Designing a minibinder against a Xanthomonadales outer membrane beta-barrel protein

The binder covers a patch of strands and adjoining loops on its target, an outer membrane beta-barrel protein from Xanthomonadales. The patch mixes nonpolar side chains with several aspartates, and the 66-residue minibinder lays two helices across it. All structures and effects here come from computation, not experiment.

Target: MKSNTTLYLLGLVAALSGNIAAASNWETSGYTGLGYVDENGIDDQSFSSSTSLVYRFNDTLGVEGGYTRFGDFKDNFDVTGGRAKAEVGIDGFTLGLNALINTGDSWYLTGRIGFWAWDADFKLSVPGTPTLRDSDSGTDLYAGAGFGYNFTERFGAGLGVSYYSVDVGGSNTGVYIVGLNTHYSFK

Starting binder: SPNLSPSERAALYKMLIITAFRLTGEIKATQKKIDASGGKDEEAKAIKQLLIDLFQETAKEAAELQ

Predicted starting complex, target first:
């Protein structure tokens, strides 16, 4: 018979492995679509996406961590001597709470709220001036909501929106994604 | 001051870039106001030109700090 230490270690590994498998509480969540700036004078749109890994405490609530990227927002306008171009790219890491409510008829509702650590990259092209570049970073709130249909026990898709606060230089601006919401369970 | 420290130059540069980006938004918003009037809002046209001049001056000042 192997020593009691060997049997204890095998039992501990089996218990941890069984706990992980029995608590298969991991999911992914996503928002993919068009990104917008929350400002009246801005018509620019960009392809944008947010992907999160979710750990469920129960069938509804979990903690999420992930990454969000907005495609570059670009703007051109006439100035003295030519055209100016302003470009900003924004991305960041998210950490927050996630809720998923499954209805009895395969519909779902979902919501998220948390904080994201974002980076913004600025580029400015102005006639008569060398190209100007800068970057900034910060930590601000995000929130989102979506609804849709569970096509299988593990996969649902629908529509959603996520809003991300960006506080640059004391000015609070928002960016948001509107489009496809998805969730997938690793069960 | 002509003798800014490297950190003071970097901070001023960042402020000027942020200011220039805010001015782009104001120029666009003013242009939408002009467009909504069918090109008839003469006060908005004057404001737009002032914002463009300020934007270009802000960019020139930022470039001098590079």
């Amino acid at each position: 018979m192997k020593s009691n230490t060997t049997l204890y270690l095998l039992g501990l590994v089996a218990a941890l492995s069984g706990n992980i498998a029995a608590a298969s509480n991991w999911e992914t969540s996503g928002y993919t679509g068009l990104g917008y700036v929350d400002e009246n004078g801005i018509d620019d749109q960009s392809f944008s996406s947010s992907t999160s890994l979710v750990y469920r405490f129960n069938d509804t609530l979990g903690v999420e961590g992930g990454y969000t990227r907005f495609g570059d927002f670009k703007d051109n306008f006439d100035v003295t001597g030519g055209r100016a171009k302003a470009e900003v790219g924004i991305d960041g890491f998210t950490l927050g709470l996630n809720a998923l409510i499954n209805t009895g008829d395969s519909w779902y509702l979902t919501g998220r709220i948390g904080f994201w650590a974002w980076d913004a990259d600025f580029k400015l092209s102005v006639p008569g001036t060398p190209t100007l570049r800068d970057s900034d970073s910060g930590t601000d709130l995000y929130a989102g909501a979506g609804f849709g249909y569970n096509f299988t026990e593990r996969f649902g898709a629908g529509l959603g929106v996520s809003y991300y606060s960006v506080d640059v230089g004391g000015s609070n601006t928002g960016v948001y994604i509107v489009g496809l919401n998805t969730h997938y369970s690793f069960k | 001051s002509p003798n800014l420290s490297p950190s003071e130059r970097a901070a001023l540069y960042k402020m000027l870039i942020i200011t220039a980006f805010r001015l782009t938004g104001e120029i666009k918003a003013t242009q939408k106001k002009i467009d909504a009037s069918g090109g008839k809002d003469e006060e908005a046209k004057a404001i737009k030109q002032l914002l463009i001049d300020l934007f270009q001056e802000t960019a020139k000042e930022a470039a001098e700090l590079q």

Each round makes replacements in the binder and compares the result with the current lead, which at first is the starting design.

1. Q: Are K32D and A63R together harmful or helpful to the complex? A: Harmful, by prediction. In helix 1, binder K32 forms a salt bridge with target D43, which the like-charged aspartate cannot keep. In helix 2, R63 leans on target T129, P130 and L132, which alanine only grazes, but binder Y13 and A59 lose contacts. The broken bridge is a plausible cost, though the pairing leaves the cause open.

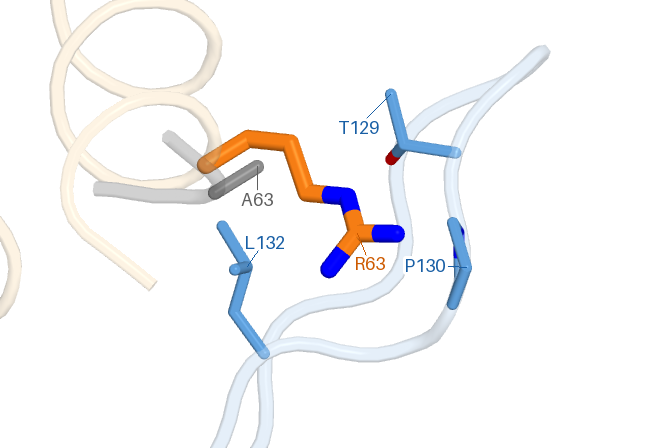
A63R beside target T129, P130 and L132, with the old side chain gray, the new one orange and the target's residues blue. Only one of the repeated predictions is pictured each time, with dashes for its possible hydrogen bonds; some don't hold up in repeat predictions, and the text doesn't count them.

2. Q: How do Y13E and F55L affect affinity? A: Predicted affinity decreases. Binder Y13 lies against target L132 and D134 and hydrogen bonds to the R133 backbone, while glutamate makes no lasting contact. In helix 2, binder F55 spans target F77, V79, A84, L124 and V126, but leucine reaches only F77. Losing either ring could explain the result.

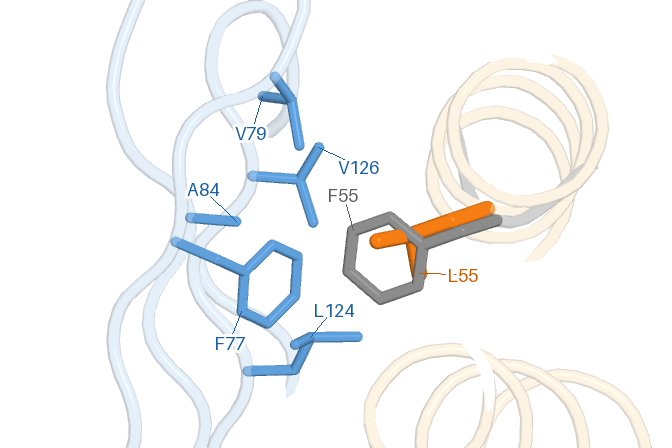
F55L with target F77, V79, A84, L124 and V126.

3. Q: Gain, loss or no change from T24V? A: A predicted gain. In helix 1, binder T24 touches target F77, and valine adds D75 and A86. Exchanging a hydroxyl for a methyl keeps the branched shape and probably suits the nonpolar surface of F77 and A86 better. T24V enters the current lead.

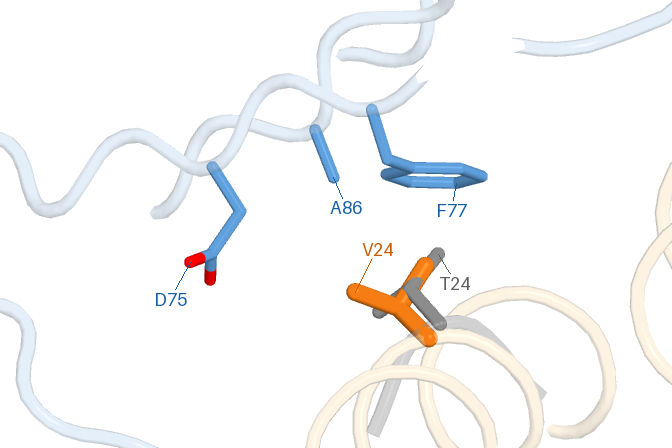
T24V with target D75, F77 and A86.

4. Q: Do Y13H and K14E help or harm the complex? A: They help, in the model. Binder H13 gives up tyrosine's contacts with target L132 and R133 but hydrogen bonds to D134. Binder E14 trades lysine's salt bridge with D134 for a backbone hydrogen bond, and brings negative charge close to target D134 and D136. That looks unfavorable, so histidine may be the useful change, but it is not tested alone. Both are carried forward.

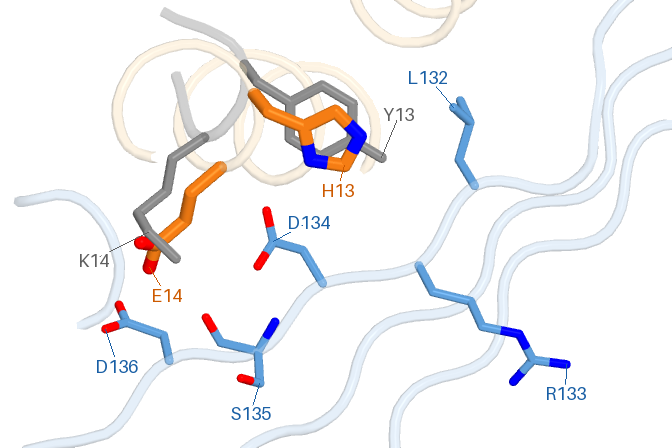
K14E and Y13H with target L132, R133, D134, S135 and D136.

5. Q: What do E14K and F55N do to affinity? A: Computed affinity falls. Binder K14 replaces like-charge crowding with a salt bridge to target D136, which seems favorable. However, the small, polar N55 keeps only target F77 from the nonpolar cluster that phenylalanine covers. This echoes round 2 and points to F55 as the likelier cause. The current lead stands.

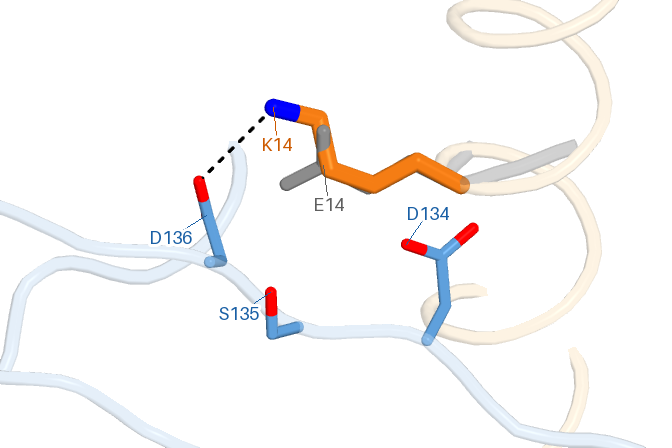
E14K with target D134, S135 and D136.

6. Q: Do Q56R and A63Q bring a gain, a loss or no change? A: A large predicted loss. Binder Q56 rests on target V79 and T80, hydrogen bonding to T80 and its backbone. Arginine keeps V79 and the backbone bond and reaches the P127 backbone, but loses the rest. Binder Q63 meets target T129 and P130. Nearby, binder F55 and A59 lose target V79 and V126 respectively, suggesting that helix 2 sits less snugly.

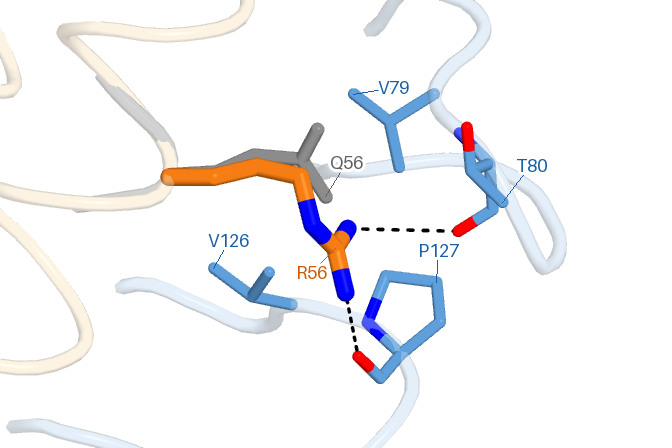
Q56R with target V79, T80, V126 and P127.

7. Q: Is A20L harmful or helpful? A: Neither; it is modelled as roughly neutral. Binder A20, in helix 1, hardly reaches target L124, while leucine settles against it. The added nonpolar contact brings no clear benefit, perhaps because binder F21 and F55 already cover L124. The current lead keeps alanine.

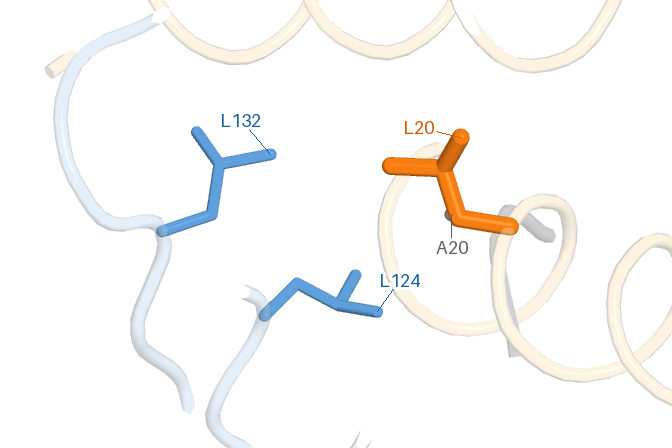
A20L with target L124 and L132.

8. Q: What effect does Q56M have on affinity? A: No discernible effect is predicted. Binder M56 loses glutamine's hydrogen bonds to target T80, keeps V79 and adds V126. Nonpolar contact may offset the lost polar bonds, so those bonds alone seem unlikely to explain round 6. Q56 stays.

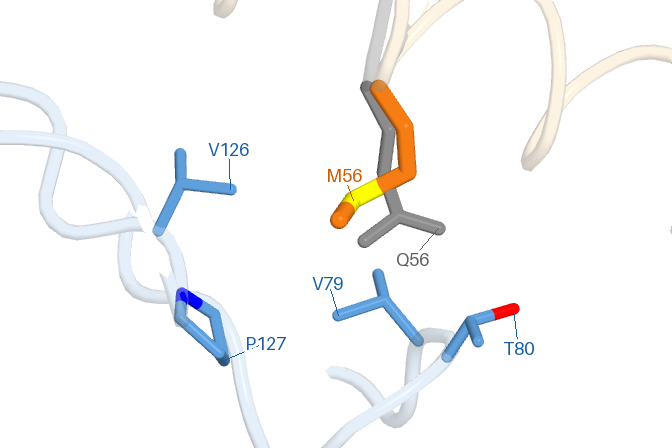
Q56M with target V79, T80, V126 and P127.

9. Q: Gain, loss or no change from V24W? A: No change, as computed. Binder W24 keeps valine's contacts with target F77 and A86, spreads to I42, N76, A84, K85 and L124, and hydrogen bonds to D75. Meanwhile, binder F21 exchanges some partners and K28 loses target G41. There is room for the ring, but rearranging its neighbors may cancel the benefit. V24 stays.

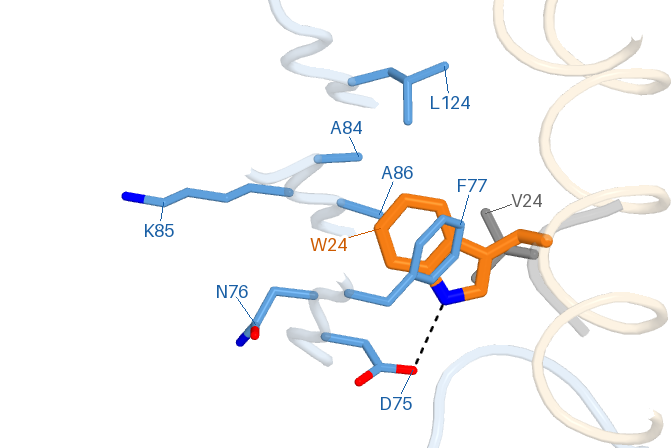
V24W with target D75, N76, F77, A84, K85, A86 and L124.

10. Q: Does E14N help or harm the complex? A: Neither, according to the prediction. Binder N14 removes the negative charge near target D134 and D136 and hydrogen bonds to the S135 backbone, but no longer lies against the aspartates. These effects may balance, or the repulsion may be mild. The current lead keeps E14.

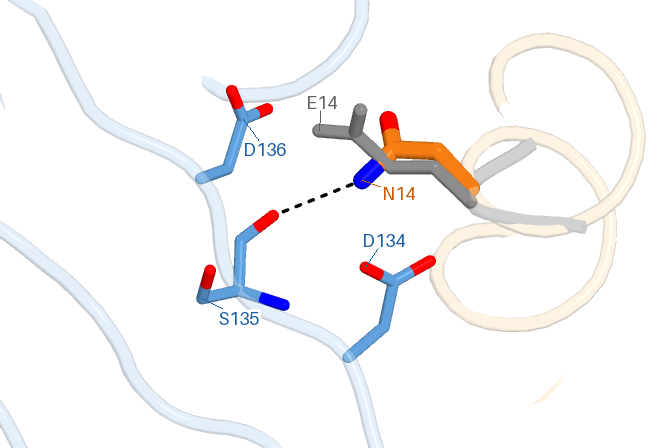
E14N with target D134, S135 and D136.

11. Q: How does affinity respond to R22Y and A63N? A: It is predicted to decrease. Binder R22, in helix 1, only brushes target S171, and tyrosine finds no stable partner. Binder N63 gains contact with target T129 and P130. The contacts do not explain the decline, although a larger residue at 63 again accompanies a poorer design.

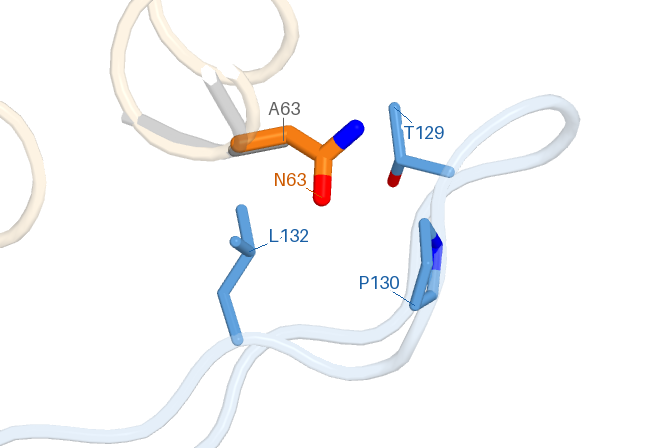
A63N with target T129, P130 and L132.

12. Q: Is the result of E14K and K60R a gain, a loss or no change? A: A computed gain. Binder K14 forms a salt bridge with target D136, which binder I18 now also touches. In helix 2, R60 only skims target T129, as lysine does. Matching the charge of the acidic strand is the likelier explanation, though R60 may contribute. Both enter the current lead, strengthening the suspicion that F55N causes the loss in round 5.

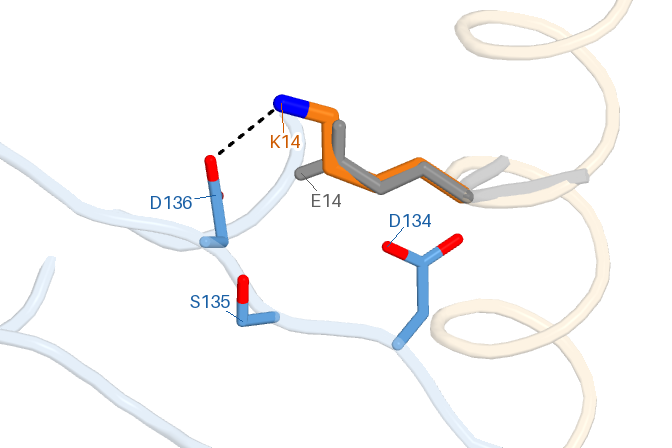
E14K with target D134, S135 and D136.

13. Q: Are A62V and A63L helpful or harmful? A: Harmful, in the model. Binder V62 touches target L132, as alanine does, and L63 reaches T129 and P130. Yet binder I17 and Q66 both lose L132. Extra bulk at the end of helix 2 may displace existing contacts, even when it is nonpolar. Both alanines stay.

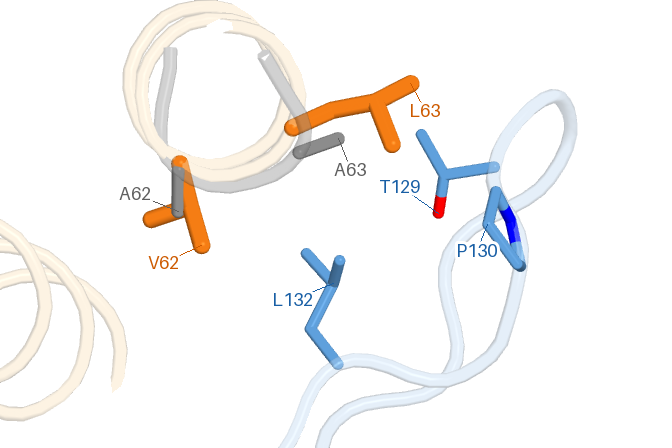
A63L and A62V with target T129, P130 and L132.

14. Q: What happens to affinity with I17V and K28G? A: The prediction shows no discernible change. In helix 1, V17 keeps target F122 and D134 but falls short of L132. Binder G28 loses lysine's hydrogen bond to the target N76 backbone and most of its contact with G41. New contacts, from binder V24 to target D75 and binder K32 to the target N40 backbone, may compensate. Neither replacement is kept.

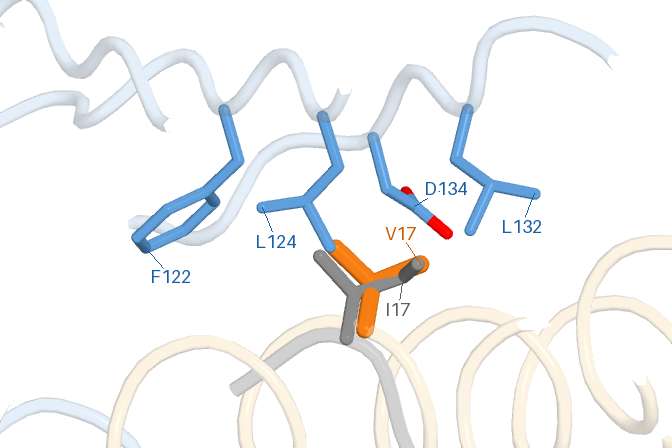
I17V with target F122, L124, L132 and D134.

15. Q: Gain, loss or no change from R22Q and A62F? A: A large loss is predicted. Binder position 22 remains at the fringe, near target S171. Binder F62 finds no partner beyond target L132, while binder I17 loses L132 and K14 loses D134. As in round 13, crowding at 62 is a reasonable suspect, but R22Q cannot be ruled out.

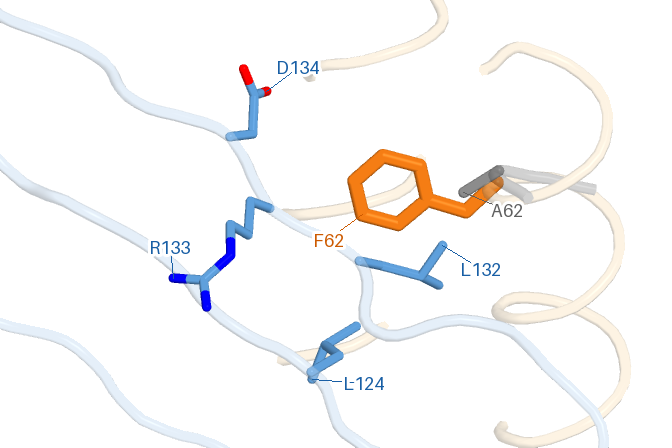
A62F with target L124, L132, R133 and D134.

16. Q: Do A59I and R60Q harm or help the complex? A: They are predicted to harm it. Binder I59 extends alanine's contact with target V126 to T129 and L132, while Q60 loses arginine's faint touch on T129. Binder F55 loses target A84, and Q56 no longer rests against T80. The branched side chain may shift helix 2, or the lost positive charge may matter. The current lead is unchanged.

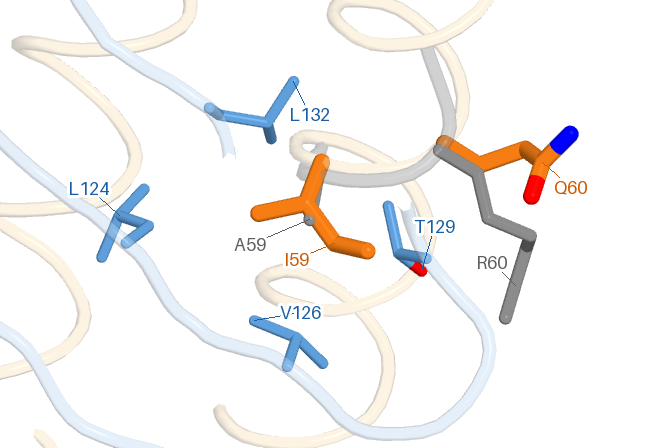
A59I and R60Q with target L124, V126, T129 and L132.

17. Q: How does F21E affect affinity? A: Predicted affinity drops sharply. In the middle of helix 1, binder F21 covers target A86, E87, F122, K123 and L124. Glutamate keeps only F122 and puts negative charge near target D134, which binder H13 no longer contacts. Lost aromatic coverage and charge repulsion probably both contribute. F21 stays.

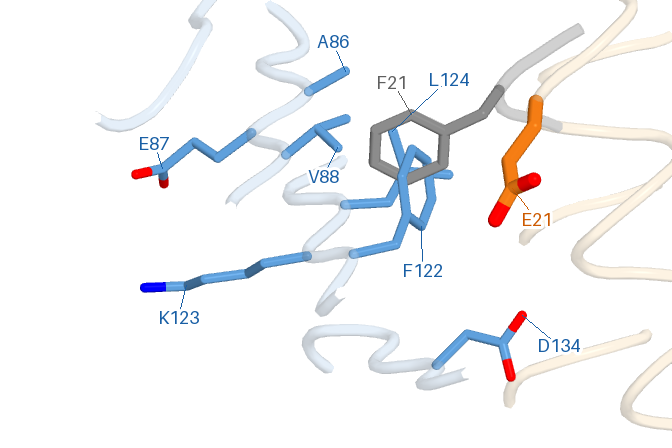
F21E with target A86, E87, V88, F122, K123, L124 and D134.

The best design overall comes from round 12. It differs from the start by Y13H, T24V and K60R, with K14 restored. It is predicted to be far better than the starting binder, and its interface is modelled with confidence.

Final binder: SPNLSPSERAALHKMLIITAFRLVGEIKATQKKIDASGGKDEEAKAIKQLLIDLFQETAREAAELQ

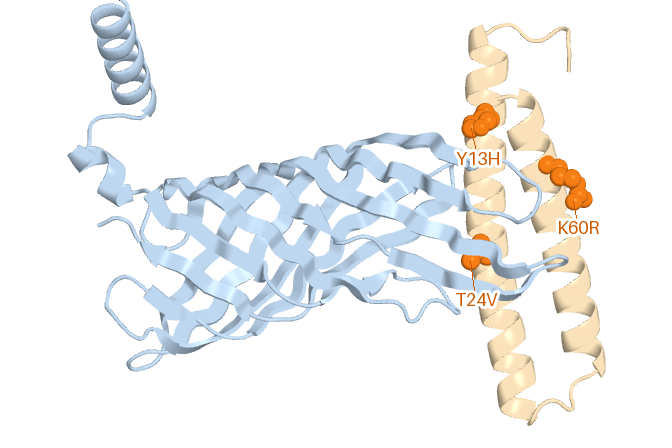
The whole final complex, with the target pale blue, the binder pale orange and the side chains that differ from the start as orange spheres.

What does this target want from a binder? The predictions favor aromatic coverage of its nonpolar strands: binder F21 over target A86, F122 and L124, and binder F55 over target F77, V79, A84, L124 and V126. F21 is tested alone, while the case for F55 rests on paired replacements. Binder position 24 favors a nonpolar side chain against target F77 and A86, and valine is enough.

At the acidic edges, the predictions favor binder H13 hydrogen bonding to target D134, and binder K14 and K32 pairing with target D136 and D43 respectively, though none of these is tested in isolation. Binder position 56 accepts either glutamine or methionine beside target V79.

The predictions discourage an acid at binder position 21 and smaller or polar residues at 55. They also lean toward keeping alanine at 59, 62 and 63, facing the target's V126 to L132 stretch, since every design that enlarges one fares worse, albeit always with a second replacement. Added contact alone, as with A20L and V24W, brings no predicted advantage.